Scientist: How does a binder cover exposed leucines and valines without stranding the lysines and aspartate beside them? That is the problem at this largely helical site on ATP synthase subunit delta from Desulfurobacteriaceae.

The target sequence is: MRLEVRIARRYAKALADVLPNEKLEKVNEEVKTLLTLLDDKAIRYFKSPVVPTEKKKKLVEQVLEKVEVTEELKKVLLLMAEKDRLGILREFASEFEKFVDFRLGKIKAEIVSAVEIDEETLSKIKAKIEELFGKKAEISVKLDPSLIGGFIVKVADKVLDASIKTQLETLKKAIVD

The starting minibinder, 63 residues long, is: NDYEKEGESILYFASQRLEIMKEVELLLKRGPSYYASPEAYKEKARELLERMEAVNEASAADQ

Structure prediction before any mutation:
Amino acid sequence: MRLEVRIARRYAKALADVLPNEKLEKVNEEVKTLLTLLDDKAIRYFKSPVVPTEKKKKLVEQVLEKVEVTEELKKVLLLMAEKDRLGILREFASEFEKFVDFRLGKIKAEIVSAVEIDEETLSKIKAKIEELFGKKAEISVKLDPSLIGGFIVKVADKVLDASIKTQLETLKKAIVD
Amino acid sequence: NDYEKEGESILYFASQRLEIMKEVELLLKRGPSYYASPEAYKEKARELLERMEAVNEASAADQ
């Protein structure tokens, strides 16, 4: 794990730990809003060694005056500014979303299918994912006719390919490994 | 002070994006039935997306 991700995770955890569950989705949306407002130019500015820390802090303060965010988020962002760590804002947002998803019992799954999946089949897949991971699942579906048959399930950092060809290959790898 | 102007530019474009996001929020809150037709609703959504892209392009070009 890169040092930037480790540092970002600490700030993200600090924010998640001080928020009650009912605020987590709201604050996650506030973080995503800030990432929309602050593009690559802003990130380069925050990473620049020639820009004084006080100017980086002032910029984020000015943005936060325009975007009314939850007080805990404001405090964490200002602490990051004071430590000259706003350059990792995107890593912070990614790590915070993982804490939110974990706390709310959510897991994101994408199903890539050769053909349309009916609602009954989709419900069974969702239920199986929720059983395997012990979390509620948010499912999205993408059609890809190039699959020979079946479907691929992508969950968290894991790809579950359920096509007939891939099922046989996966079984073969599990026997050898 | 090149970083002073850069900071002002970042804030300016962030403000422009925020205004567009407020219009998006209003569009979603109103929903399709507020508009003369489904096509009018979609056209407004397309306009907002195009404005956001234009702001992003202008920000990248402004250095």

Colleague: The binder lays its first helix along the site, with I10, L11 and L18 against nonpolar surface and E4 and R17 meeting opposite charges. Its second helix reaches the target's D39 and K41. All structures here are computed, and every verdict on binding is a prediction from a modelled interface.

Scientist: What does L11E+L18A+D62P do to the starting binder?

Colleague: The modelled interface deteriorates sharply, leaving no reliable pose. L11 originally lies against the target's Q62, V63 and K66, L18 covers its L37, K66 and V67, and D62 pairs with its K41. Losing packing and a salt bridge together may be too costly.

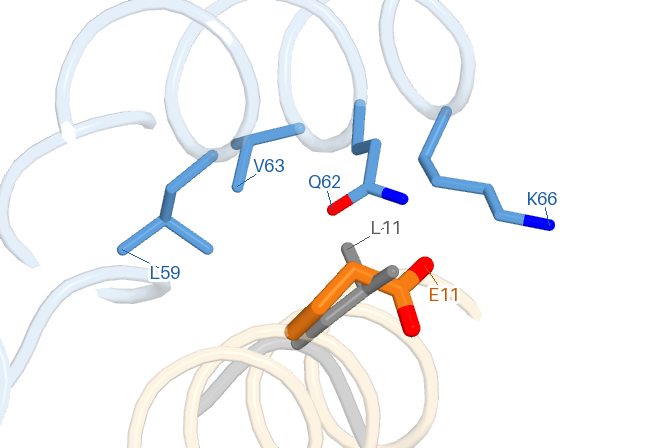
L11E near target L59, Q62, V63 and K66, with the old side chain gray, the new orange and target residues blue. Throughout, dashed lines are the polar contacts of just the one model drawn; the text counts only contacts that most of the models share.

Scientist: And A14M+S59D?

Colleague: That is expected to reduce affinity. Alanine touches only the target's L37, while methionine also reaches L38, V63 and K66. However, binder S15, R17 and M21 lose contacts, suggesting that the bulk displaces the helix. D59 trades serine's hydrogen bonds for a salt bridge to target K41, close to the like-charged D39.

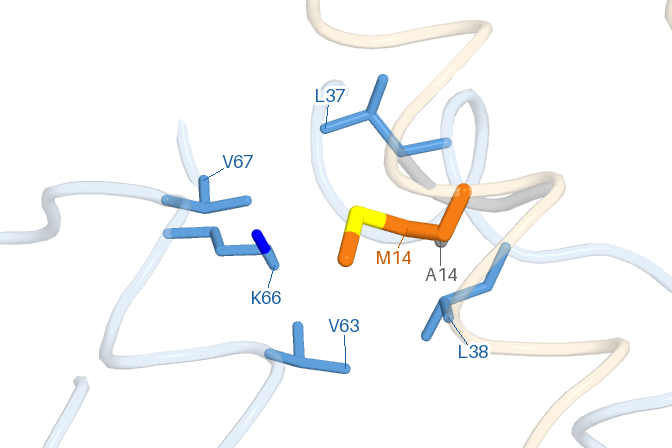
A14M with target L37, L38, V63, K66 and V67.

Scientist: What about S9D+R17Y+L18M?

Colleague: Predicted affinity falls steeply, and the binder finds no dependable placement. In the start, S9 hydrogen-bonds to target K41, and R17 binds the target's L37 backbone and D39 carboxylate. Tyrosine cannot supply that salt bridge, though all three substitutions are suspects.

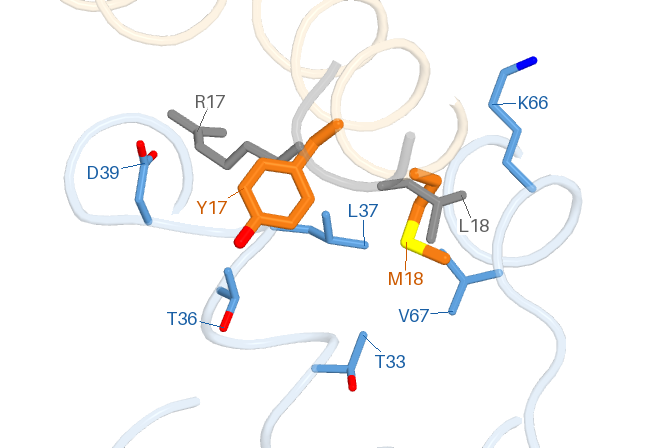
L18M and R17Y with target T33, T36, L37, D39, K66 and V67.

Scientist: How does M21V+K22R+S59D fare?

Colleague: The modelled interface improves, making this design the incumbent, our best so far. Valine only grazes the target's T33 and T36, where methionine packs. Arginine hydrogen-bonds to the target's V67 backbone, whereas lysine has no steady partner, and D59 again pairs with target K41. The new bonds may outweigh the lost packing, but no substitution earns separate credit.

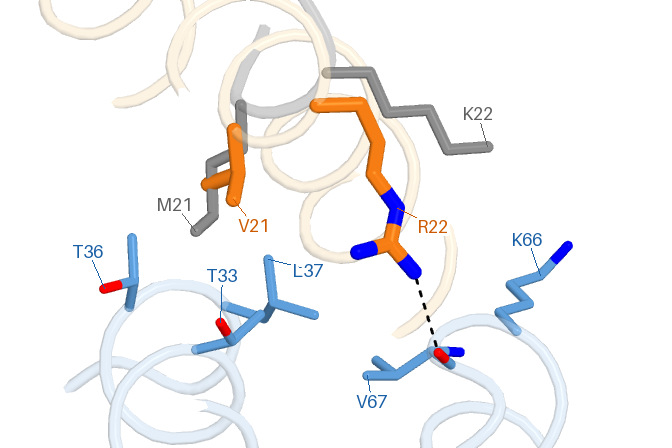
M21V and K22R with target T33, T36, L37, K66 and V67.

Scientist: Starting from that incumbent, what of E4K+L18V+Q63H?

Colleague: It is expected to reduce affinity greatly, and no clear pose emerges. E4K puts a positive charge where glutamate pairs with target K55, valine shortens the reach toward target L37 and V67, and histidine replaces a glutamine resting on target K41. Repulsion and poorer packing are both plausible.

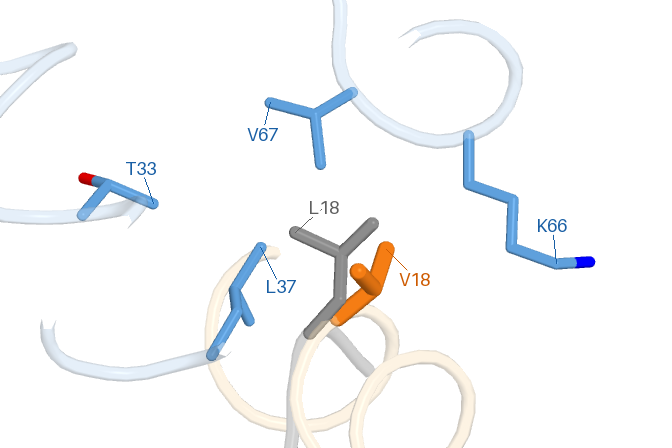
L18V with target T33, L37, K66 and V67.

Scientist: And the binder's K42L alone?

Colleague: The modelled interface deteriorates. Neither side chain touches the target steadily. Binder R22 shifts its backbone hydrogen bond from target V67 to K66, but the contacts do not really explain the loss.

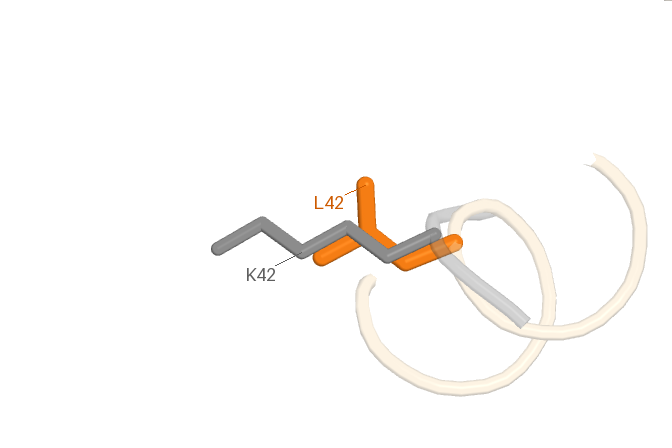
K42L, with no target residue close enough to draw.

Scientist: What happens with L11A+E25I?

Colleague: Expected affinity drops a long way, with no trustworthy pose. The incumbent's L11 nestles against target L59, Q62 and K66, while E25 merely brushes target T33. Alanine's lone methyl probably leaves a gap, although the isoleucine may contribute.

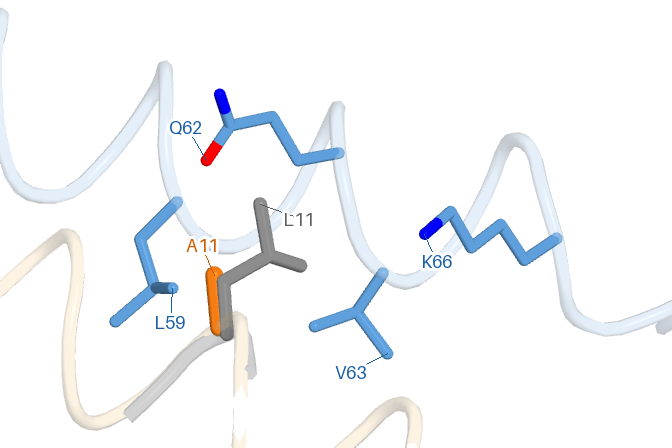
L11A with target L59, Q62, V63 and K66.

Scientist: What about E4N+I10T+R17E?

Colleague: The modelled interface deteriorates severely, and the binder's position becomes uncertain. Asparagine removes the charge facing target K55, and glutamate reverses the one facing target D39. Threonine brings a hydroxyl where I10 fits among the target's K41, A42, Y45 and L59. Any of these could matter.

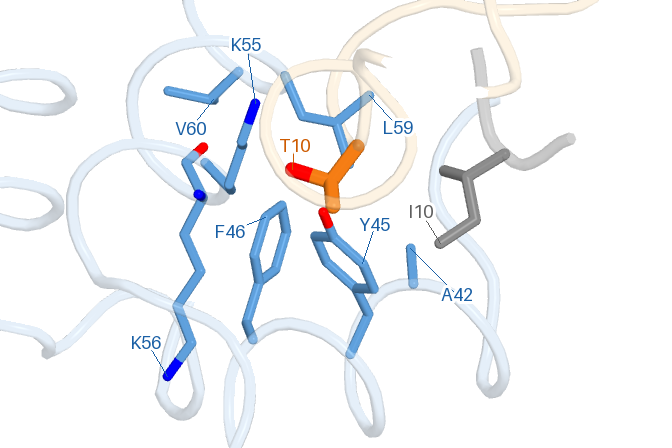
I10T laid onto the earlier design's pose, with target A42, Y45, F46, K55, K56, L59 and V60.

Scientist: And I10V+R22N+D62N?

Colleague: That is expected to reduce affinity substantially. Valine, one carbon shorter, keeps isoleucine's other partners but loses target Y45. N22 loses the bond to the target's V67 backbone, and neutral N62 only skims target K41. A new backbone hydrogen bond between binder D59 and that lysine apparently cannot compensate.

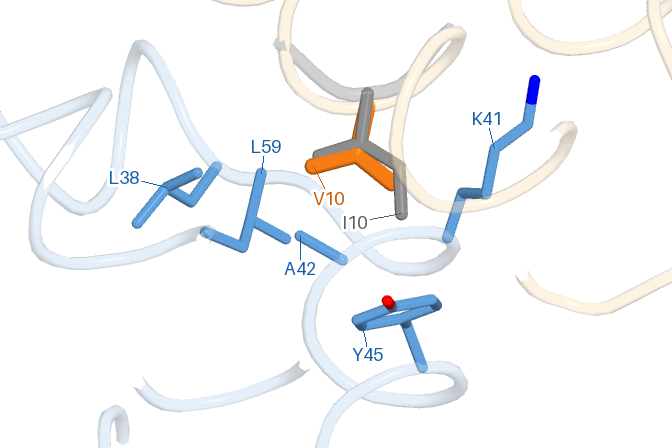
I10V with target L38, K41, A42, Y45 and L59.

Scientist: Where does E4R+A14N+D62R land?

Colleague: Far below the incumbent in predicted affinity, without a settled pose. Arginines replace the acids paired with target K55 and K41, inviting repulsion. Asparagine also puts a polar amide where alanine meets target L37.

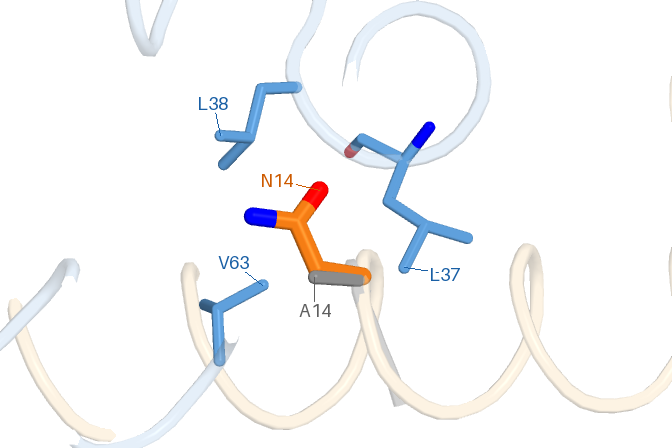
A14N laid onto the earlier design's pose, with target L37, L38 and V63.

Scientist: How about L11I+R17I?

Colleague: The modelled interface deteriorates badly, and no placement is convincing. Isoleucine at 17 can neither pair with target D39 nor offer a side-chain hydrogen bond to the target's L37 backbone. At 11 it remains nonpolar but branches earlier than leucine, which might alter packing against target L59.

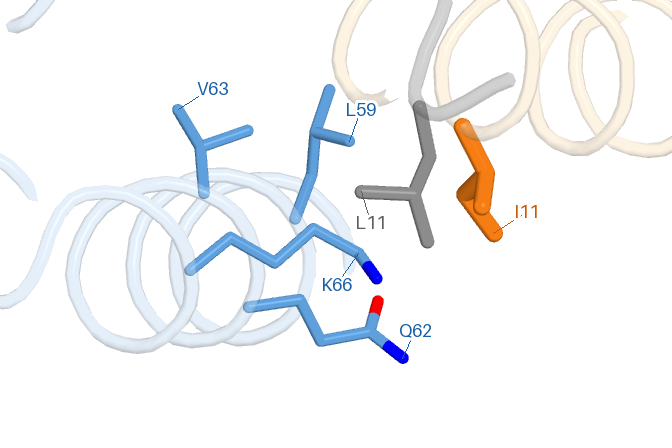
L11I laid onto the earlier design's pose, with target L59, Q62, V63 and K66.

Scientist: And E4D+R17L+Q63R?

Colleague: A large loss of affinity is expected, again with an unresolved pose. Aspartate retains the charge facing target K55, but leucine gives up R17's polar bonds, and R63 adds positive charge near target K41. Every replacement of R17 so far fares poorly, though always alongside other substitutions.

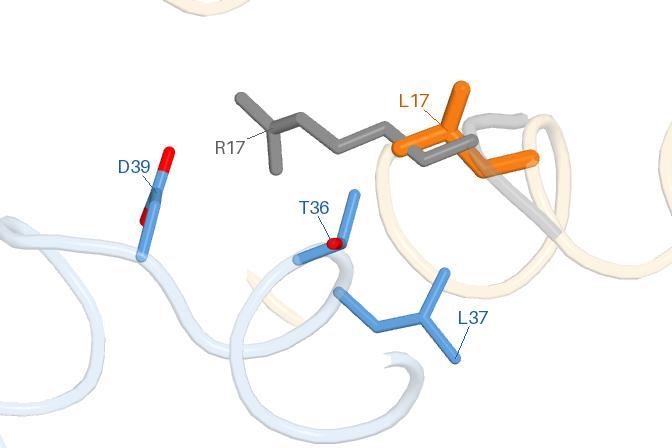
R17L with target T36, L37 and D39.

Scientist: What does L18E do by itself?

Colleague: The modelled interface deteriorates markedly. Leucine spans target L37, K66 and V67, while glutamate holds only L37. Binder L11 also loses target L59, and R22 loses its backbone bond. This patch seems to want hydrocarbon despite the neighbouring lysine.

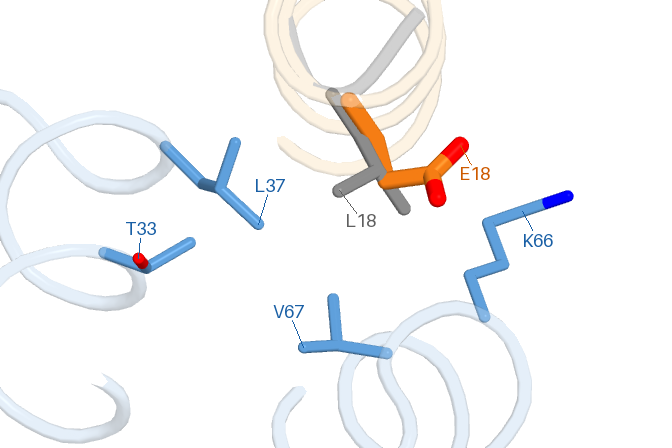
L18E with target T33, L37, K66 and V67.

Scientist: And A14T alone?

Colleague: It is expected to reduce affinity. In place of alanine's packing on target L37, threonine hydrogen-bonds to that residue's backbone and touches target V63. Binder R17 and D59 gain contacts, but R22 releases target V67. As with methionine, a larger side chain may disturb how the helix sits.

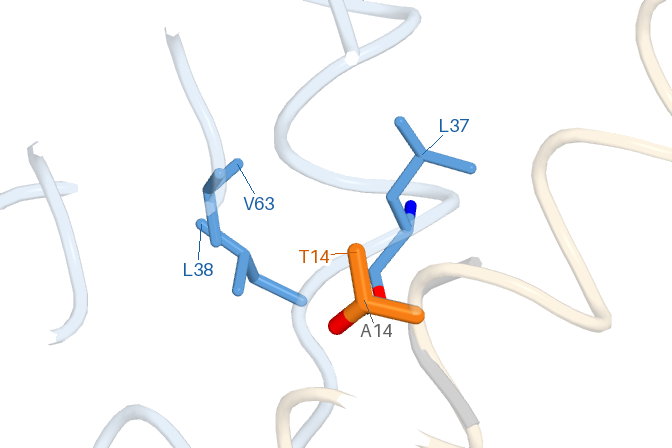
A14T with target L37, L38 and V63.

Scientist: What of E4D+A36P?

Colleague: The pair is expected to enhance affinity and becomes the incumbent. Aspartate keeps glutamate's salt bridge to target K55. Binder position 36 lies in a loop, with no steady target contact before or after. Proline might stiffen that loop, but the contacts leave the gain unexplained.

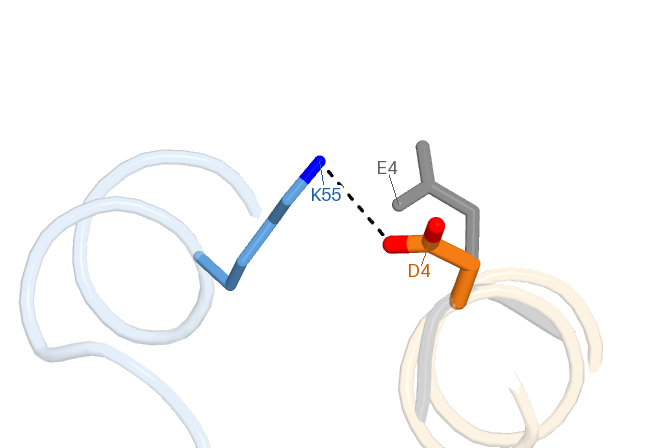
E4D with target K55.

Scientist: And I10T on this incumbent?

Colleague: The modelled interface deteriorates drastically, with no credible pose from this one substitution. Isoleucine sits among target A42, Y45, L59 and the stem of K41. Threonine is shorter and polar, and together with the valine design, this suggests that the pocket needs filling with hydrocarbon.

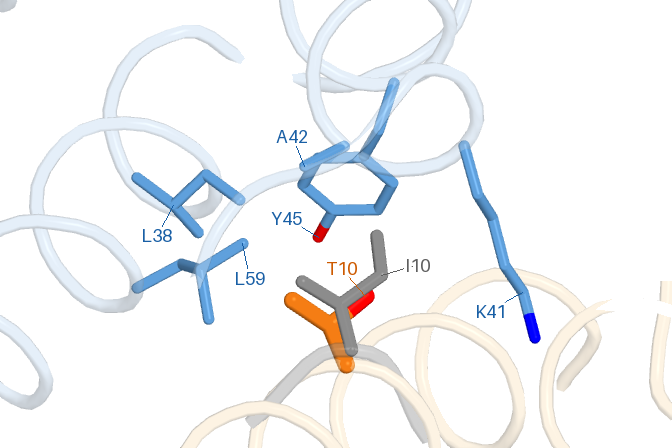
I10T laid onto the earlier design's pose, with target L38, K41, A42, Y45 and L59.

Scientist: What about V24Q?

Colleague: The modelled interface improves, so this design takes over as incumbent. Neither residue contacts the target steadily, and binder D62 even loses its salt bridge to target K41. Glutamine generally suits helices better than valine, so the benefit may be indirect.

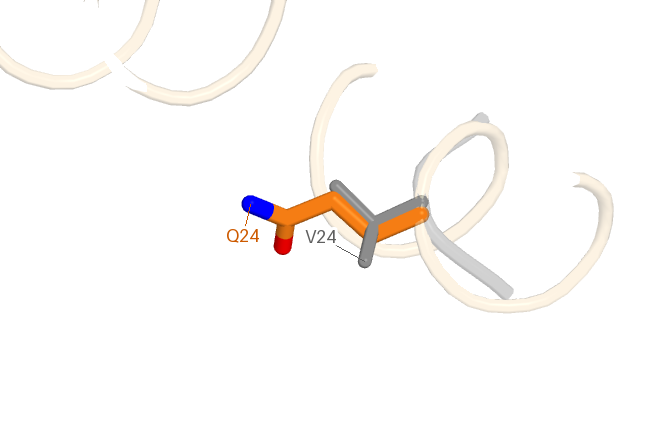
V24Q, with no target residue close enough to draw.

Scientist: And F13N+R22K+M52F?

Colleague: That is expected to reduce affinity considerably. Asparagine loses phenylalanine's faint touch on target K41, and lysine loses arginine's bond to the target's V67 backbone. F52 rests against target T36, which methionine hardly reaches, and binder L11 and R17 gain packing, apparently without making up the difference.

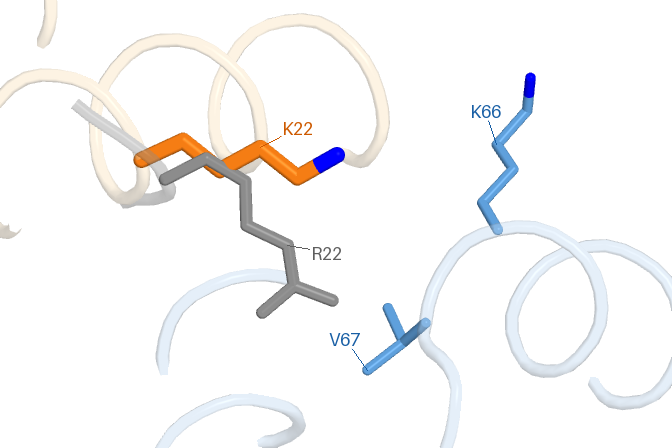
R22K with target K66 and V67.

Scientist: Which design is best overall?

Colleague: The one carrying E4D+M21V+K22R+V24Q+A36P+S59D. Its interface is confidently modelled, and its predicted affinity is far above the start's.

Its sequence is: NDYDKEGESILYFASQRLEIVREQELLLKRGPSYYPSPEAYKEKARELLERMEAVNEADAADQ

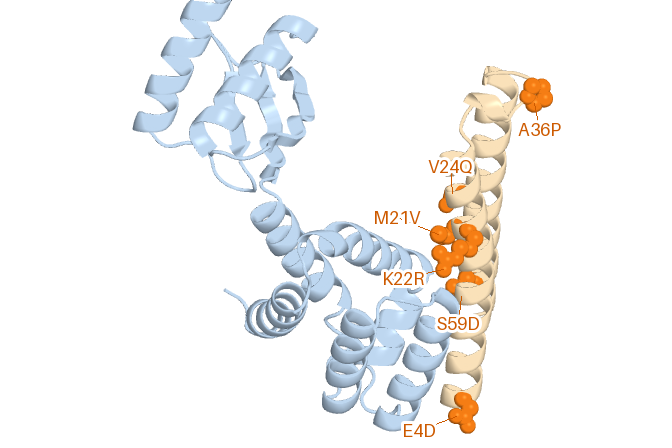
The final complex, with the target pale blue, the binder pale orange and side chains that differ from the start as orange spheres.

Scientist: So what does this target want from a binder?

Colleague: The predictions favor a nonpolar helical face, most clearly I10 in the pocket by target Y45 and L59, and L18 over target L37 and V67. They also favor a small alanine at 14 and, on evidence from combined substitutions, leucine at 11. Binder Y3 and E6 add packing against the target's V51–K55 stretch and Y45, respectively, though neither is varied.

Around that core, they favor an acid at 4 for target K55, arginine at 17 for target D39 and the L37 backbone, and arginine at 22 for the target's V67 backbone. None of these is tested alone. Target K41 accepts binder S9 and D59, and the salt bridge from D62 appears dispensable. The things to avoid are polar or shortened side chains at 10, 11 and 18, bulk at 14, and like charges facing the target's lysines.